Mutating a nanobody against a bacterial DNA-binding protein

The surface this nanobody covers is a patch of tryptophans and leucines, edged by arginines and exposed backbone, on a small bacterial DNA-binding protein. Every structure and binding effect here is a model's prediction, plausible perhaps, but never measured.

Target: MAGLEPAHGDEILTIKEVAANLRLAARTLRQWADVGIIPAFKLGRQWRFRRTDIENWLRGGADRRKFDG

Starting nanobody: QVQLVESGGGLVQPGGSLRLSCAASRSISGFLFMGWYRQAPGKERESVASHVRGGDPVYADSVKGRFTISRDNAKNTVYLQMNSLKPEDTAVYYCTTLDESDPRHSWGQGTQVTVSS

The predicted pose of the binder on its target:
Amino acid sequence: MAGLEPAHGDEILTIKEVAANLRLAARTLRQWADVGIIPAFKLGRQWRFRRTDIENWLRGGADRRKFDG
Amino acid sequence: QVQLVESGGGLVQPGGSLRLSCAASRSISGFLFMGWYRQAPGKERESVASHVRGGDPVYADSVKGRFTISRDNAKNTVYLQMNSLKPEDTAVYYCTTLDESDPRHSWGQGTQVTVSS
Repeated sequence: MAGLEPAHGDEILTIKEVAANLRLAARTLRQWADVGIIPAFKLGRQWRFRRTDIENWLRGGADRRKFDG
Repeated sequence: QVQLVESGGGLVQPGGSLRLSCAASRSISGFLFMGWYRQAPGKERESVASHVRGGDPVYADSVKGRFTISRDNAKNTVYLQMNSLKPEDTAVYYCTTLDESDPRHSWGQGTQVTVSS
């Protein structure tokens, strides 16, 4: 399966995948991406997410040093 | 923003156990993230135990097998069970969460754990 697989640690996720993983409504996640609450980037017209960015975001406020930013 | 109050800290001998509680001001069923952090004098704050909704708990290497994070939704409380305590576990312990209804991280004021003979 050449050409379509991301490497582990670089995994790129769709709205549907992140929403399923977090058990969160996709509409809510899209809204957060639209306003910049959650780290996201666009691939064409669609939101995409790096797994490590999502994990850091969830845990980033848990470290007061990181929250200083 | 959810308010968090930790309790259950205290003085315990090495090898002992404590259970920390983190009482939340609202339902914890919406928490995307629950975490316990600690800070010892002269050291940086470090993650101890955490749980991202949909995943498995994650623990610092120094506490694996000894500490367990858990929750009781009916009591709106997150727990940290600490067994086989060592002097190195001495610190102020903080709980923190990220709630789906208001994605701003919340922190408690901390509870002191002292492990000394």

Numbering is sequential along each chain, not by an antibody scheme. At the start, the nanobody's CDR1 and CDR3 loops cover the target's helical W32, W57 and L58, while CDR2 reaches target L22, R23, L58 and R59. All mutations are in the nanobody, and each mutant is built on and compared with the running best, initially the starting design.

1. What do F33L and S50D do together? F33 in CDR1 rests against target L58 and R59, and S50 in CDR2 hydrogen-bonds to R59. Result: The mutant ranks better and becomes the running best, carrying both mutations forward. L33 touches only R59, while D50 lies against that arginine and forms a salt bridge with it. Pairing opposite charges probably helps, though neither mutation is tested alone.

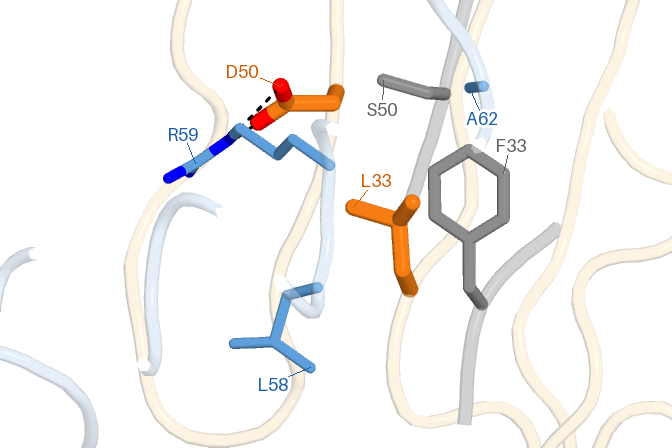
F33L and S50D near target L58, R59 and A62, with old side chains gray, new ones orange and target residues blue. Dashes in these pictures mark polar contacts in a single prediction; the text goes by what most predictions agree on, which may be fewer bonds.

2. How does G54S fare with P103Q? G54 in CDR2 grazes target N21 and R23, and P103 in CDR3 sits against target W32 and I37. Result: The pair ranks far worse, and the model cannot place it reliably. Flexible, polar glutamine may suit this hydrophobic spot less than proline's ring, but the serine could also contribute.

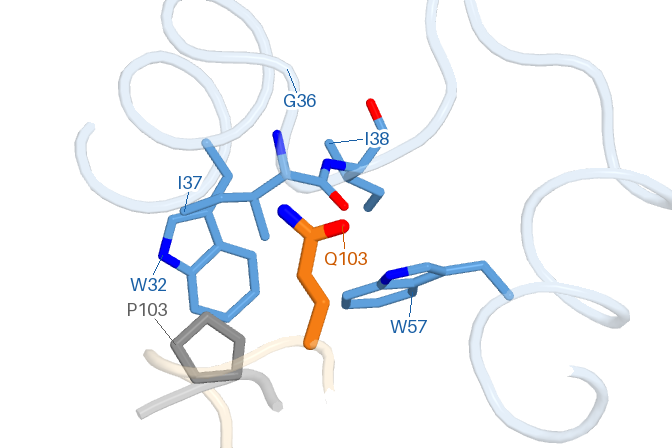
P103Q, laid onto the earlier design's pose, with target W32, I37 and W57.

3. What happens when L98K and P103D put charges into CDR3? L98 contacts target W57 and L58, and P103 contacts target W32 and I37. Result: This is a much poorer predicted binder, with no dependable docking arrangement. Burying either charge against nonpolar side chains would presumably be costly.

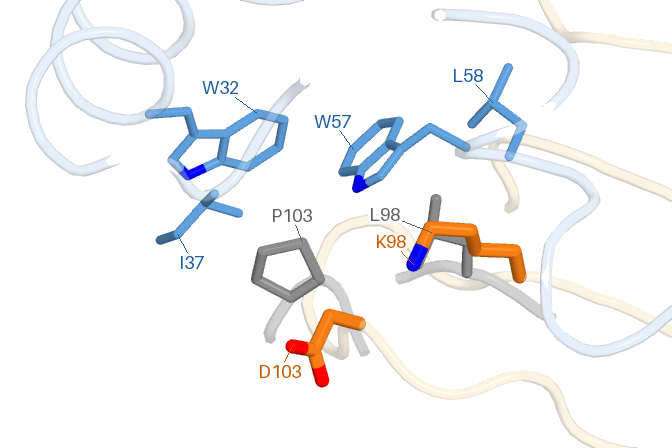
L98K and P103D beside target W32, I37, W57 and L58.

4. And if the same positions take L98W and P103Q? The leucine meets target W57 and L58, the proline target W32 and I37. Result: The mutant ranks far lower, and its placement is uncertain. Tryptophan is hydrophobic but may be too bulky; its effect cannot be separated from losing the proline.

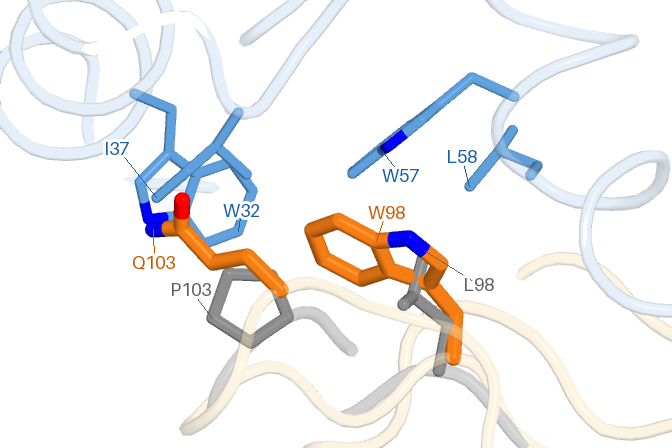
L98W and P103Q, laid onto the earlier design's pose, with target W32, I37, W57 and L58.

5. What comes of G55S with E100A? G55 in CDR2 has no lasting target contact, while E100 in CDR3 leans on target L24. Result: The pair is predicted to weaken binding greatly, and no trustworthy complex emerges. Alanine may be too short to reach L24, or serine may disturb the CDR2 turn.

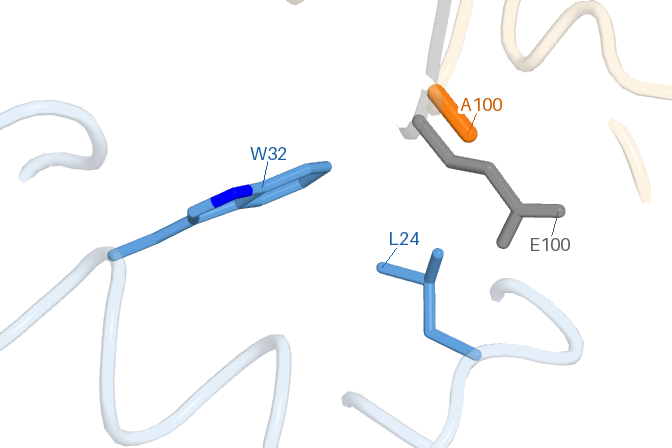
E100A beside target L24 and W32.

6. How do the larger side chains of D50E and V52Y fare in CDR2? D50 forms the salt bridge with target R59, and V52 touches target L58. Result: The mutant is far inferior by the score and has no well-defined position on the target. The added bulk may crowd this part of the helix.

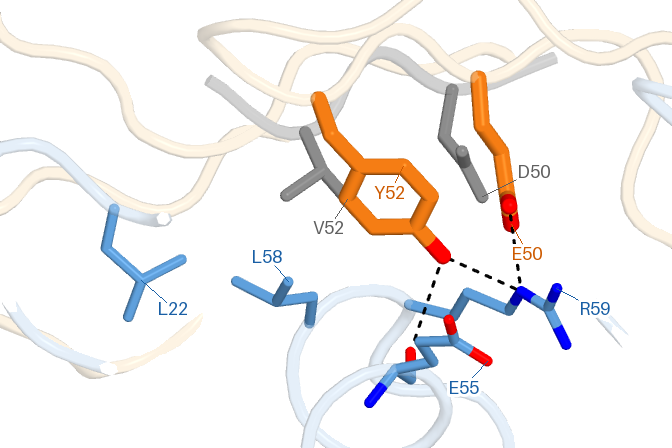
D50E and V52Y near target L22, E55, L58 and R59.

7. What about R53K with G54A? R53 in CDR2 hydrogen-bonds to the backbone of target L22 and R23, and G54 brushes target N21 and R23. Result: The mutant ranks much worse, without a reliable binding geometry. Lysine keeps the charge but lacks arginine's broad array of hydrogen-bond donors, which may matter here; alanine could also restrict the loop.

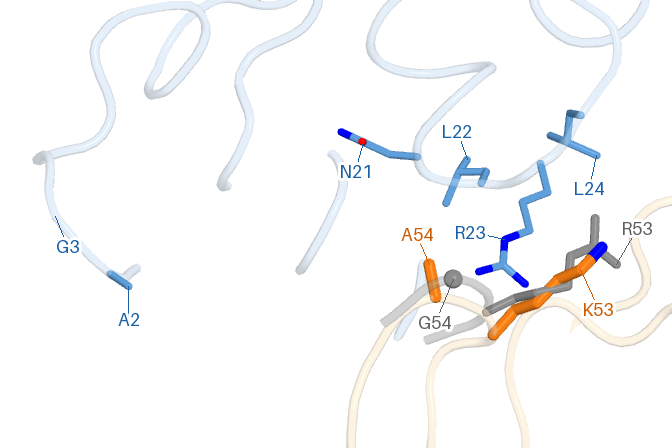
R53K and G54A near target N21, L22, R23 and L24.

8. What follows from L33G and P103L? L33 lies against target R59, and P103 against target W32 and I37. Result: Predicted binding is much weaker, and the model settles on no clear arrangement. Glycine removes the side chain that meets R59, while leucine, though nonpolar, lacks proline's rigidity. Either could be responsible.

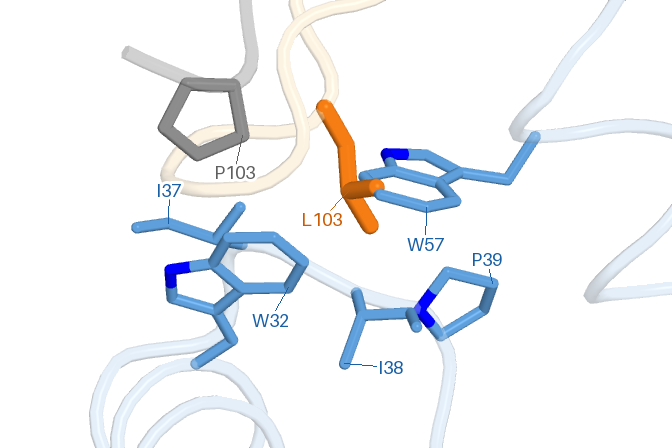
P103L, laid onto the earlier design's pose, with target W32, I37 and W57.

9. What does P103K do alone? The proline's ring sits against target W32 and I37. Result: The mutant ranks far lower and cannot be docked with confidence. Here the loss belongs to position 103. Together with the glutamine, aspartate and leucine mutants, it suggests that proline supplies both a compact nonpolar contact and a suitable CDR3 shape.

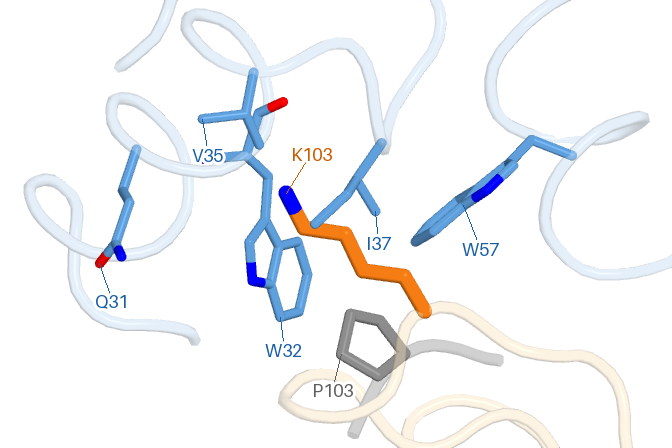
P103K, laid onto the earlier design's pose, with target W32, V35, I37 and W57.

10. What is the effect of G55L? This CDR2 glycine makes no persistent contact with the target. Result: It is a far poorer predicted binder, with an unresolved placement. The contacts do not explain this. The loop may need a backbone conformation that favors glycine, which would also fit the mutant containing G55S.

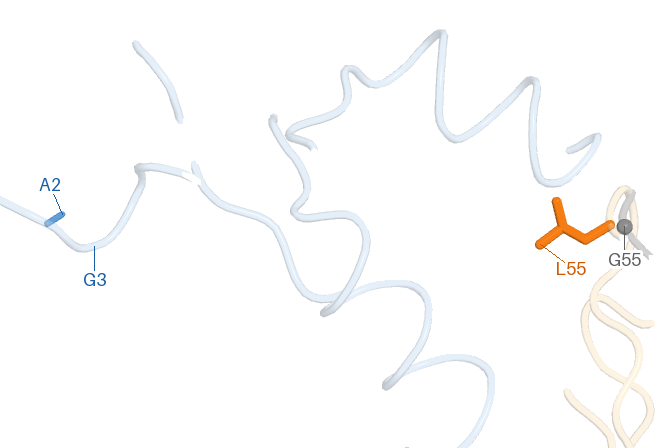
G55L near target A2 and G3.

11. What is the effect of T96K? This threonine at the base of CDR3 makes no persistent contact with the target. Result: The mutation is predicted to strengthen binding and joins F33L and S50D in the running best. K96 hydrogen-bonds to the backbone of target R59, and the nanobody repositions. Its H105 gains contact with R59, while its framework Y37 loses a hydrogen bond to the R59 backbone. Lysine's reach and positive charge probably suit the exposed carbonyl at the end of the target helix.

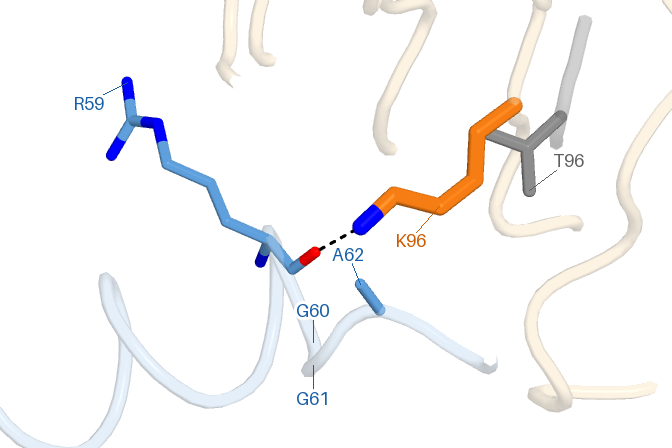
T96K beside target R59, G60, G61 and A62.

12. How does the shorter side chain of L33V fare? L33 rests against target R59. Result: The mutant ranks far worse. V33 only skims target L58, and the nanobody moves: its Y37 regains the hydrogen bond to the R59 backbone, but its L32 loses contact with target W57. Valine seems too short to take over leucine's contact with R59.

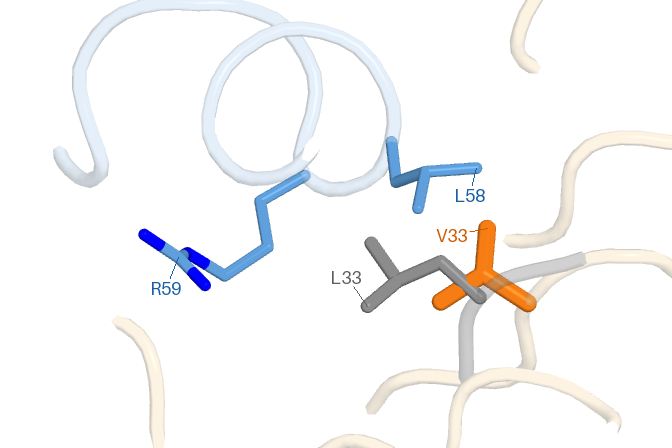
L33V beside target L58 and R59.

13. What happens with two new acids, L33E and H105D? L33 touches target R59. H105 in CDR3 hydrogen-bonds to the backbone of target W57 and L58 and lies against L58, R59 and G60. Result: The pair is far inferior by the score, and no credible complex is found. Aspartate cannot normally donate hydrogen bonds to carbonyls as histidine can, and glutamate may compete with the nanobody's D50 for R59.

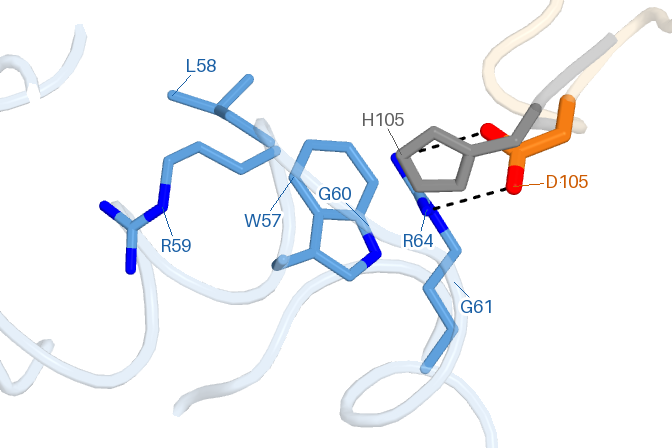
H105D near target W57, L58, R59 and G60.

14. What does D50E do by itself? D50 touches target R59 and forms a salt bridge with it. Result: The mutant ranks much lower. E50 keeps both interactions, so those contacts do not account for the drop. The nanobody does shift, suggesting that one extra methylene preserves the bridge at the expense of the overall fit.

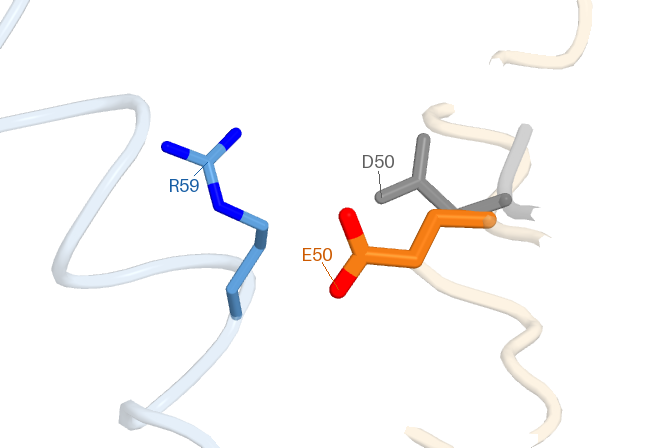
D50E beside target R59.

15. How does L32Y combine with R53L? The nanobody's L32, in CDR1, nestles against target W32, W57 and L58, while R53 hydrogen-bonds to the backbone of target L22 and R23. Result: Binding is predicted to weaken sharply, and the docking is unreliable. Leucine's side chain cannot make arginine's hydrogen bonds, and tyrosine may overfill the hydrophobic site; their shares are unknown.

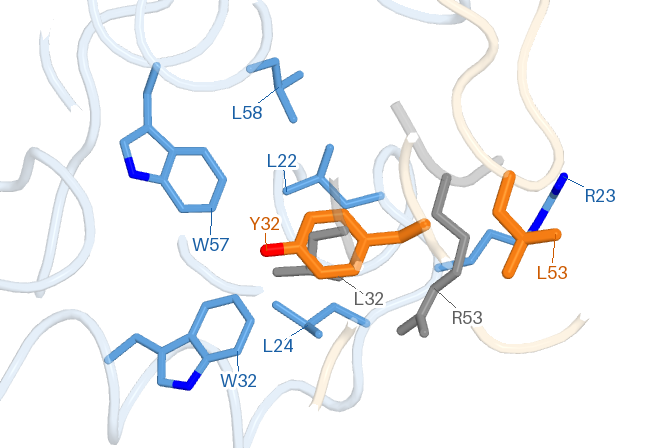
L32Y and R53L among target L22, R23, W32, W57 and L58.

16. What if L32G is made alone? The leucine contacts target W32, W57 and L58. Result: This is a much poorer predicted binder, which the model cannot position with any certainty. Removing the side chain probably leaves a gap at the hydrophobic center of the interface and may loosen CDR1.

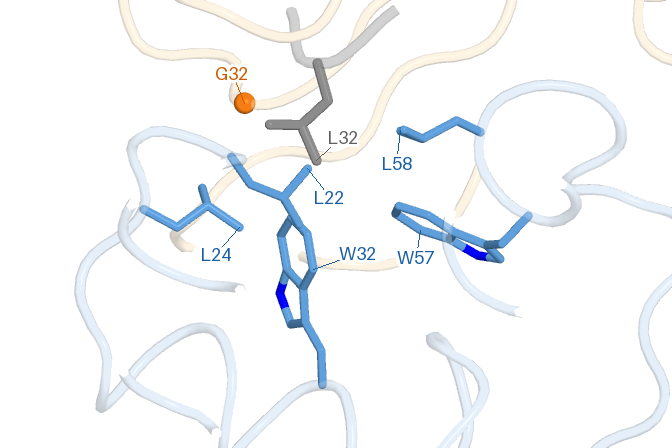
L32G near target W32, W57 and L58.

17. What do L32I and L33R do side by side? L32 meets target W32, W57 and L58, and L33 meets target R59. Result: The mutant ranks far worse, with no convincing bound arrangement. The new arginine may repel R59, and isoleucine branches differently from leucine, so either mutation could spoil the fit.

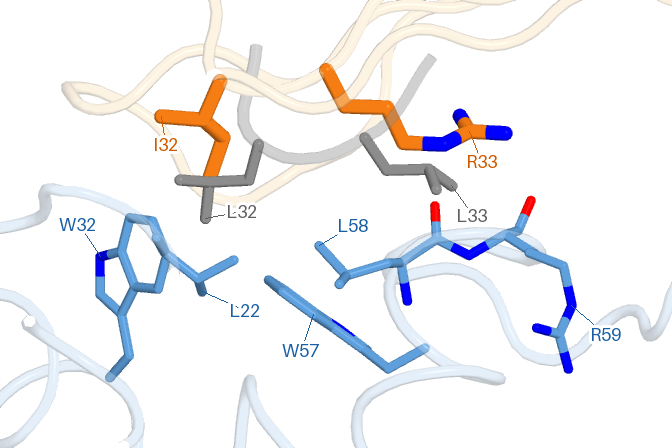
L32I and L33R near target W32, W57, L58 and R59.

18. How does L33V fare with H105N? L33 contacts target R59, while H105 lies along target L58 to G60 and hydrogen-bonds to the W57 and L58 backbone. Result: The pair ranks far lower. V33 rests on L58, and N105 only brushes target G60 and R64, losing histidine's hydrogen bonds. As the nanobody moves, its Y37 hydrogen-bonds to the R59 backbone, but its L98 leaves L58 and its P103 leaves W57. Asparagine appears not to replace histidine's contacts, although L33V ranks far lower even alone.

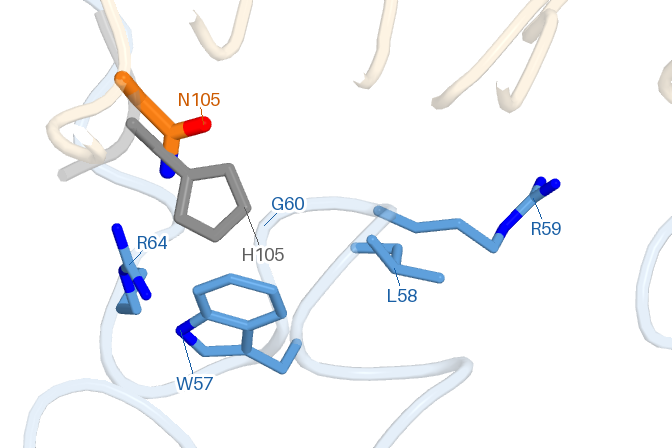
H105N near target W57, L58, R59, G60 and R64.

19. What does E100G do? E100 lies against target L24 and W32. Result: The mutation is predicted to weaken binding greatly. G100 keeps just a faint contact with W32, and the nanobody shifts so that its H105 no longer rests on target R59 and G60. Glutamate's carbon chain probably covers the nonpolar residues and steadies CDR3, which would also fit the mutant containing E100A.

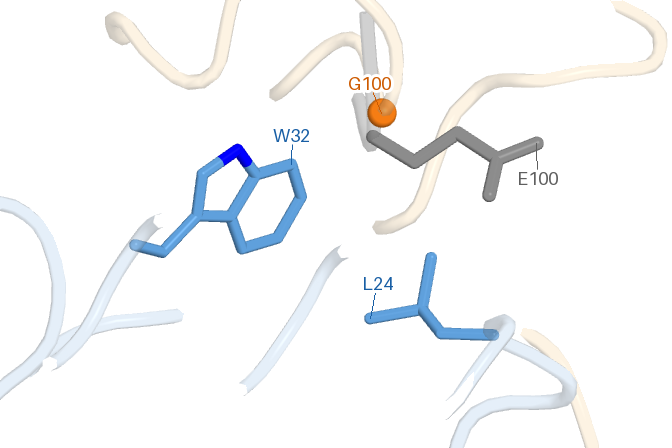
E100G beside target L24 and W32.

The best design overall is mutant 11, carrying F33L, S50D and T96K. It ranks far better than the start, and its predicted interface is moderately confident.

Final nanobody: QVQLVESGGGLVQPGGSLRLSCAASRSISGFLLMGWYRQAPGKERESVADHVRGGDPVYADSVKGRFTISRDNAKNTVYLQMNSLKPEDTAVYYCKTLDESDPRHSWGQGTQVTVSS

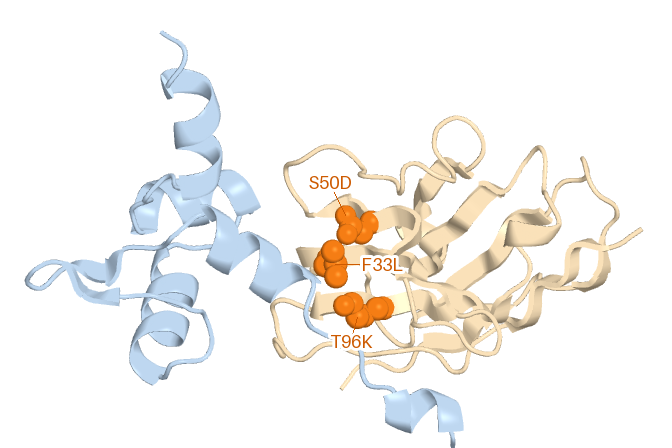
The final complex, with the target pale blue, the nanobody pale orange and side chains that differ from the start as orange spheres.

What does this target want from a binder? The predictions favor closely fitting nonpolar side chains over target W32, I37, W57 and L58, supplied by the nanobody's L32, L98 and P103, with V52 alongside and E100 reaching target L24. Around target R59, they favor leucine at binder position 33, a short acid at 50, and hydrogen-bond donors to the nearby backbone, K96 and H105. At the other edge, the nanobody's R53 holds the backbone of target L22 and R23. The evidence for V52, R53, L98 and H105 comes from contacts and paired mutations only.

The predictions disfavor charges over the hydrophobic patch, trimming binder positions 32, 33 or 100, replacing P103, and putting bulk at G55. Even conservative swaps, L33V and D50E, rank far worse, so side-chain length seems to matter as well as chemistry.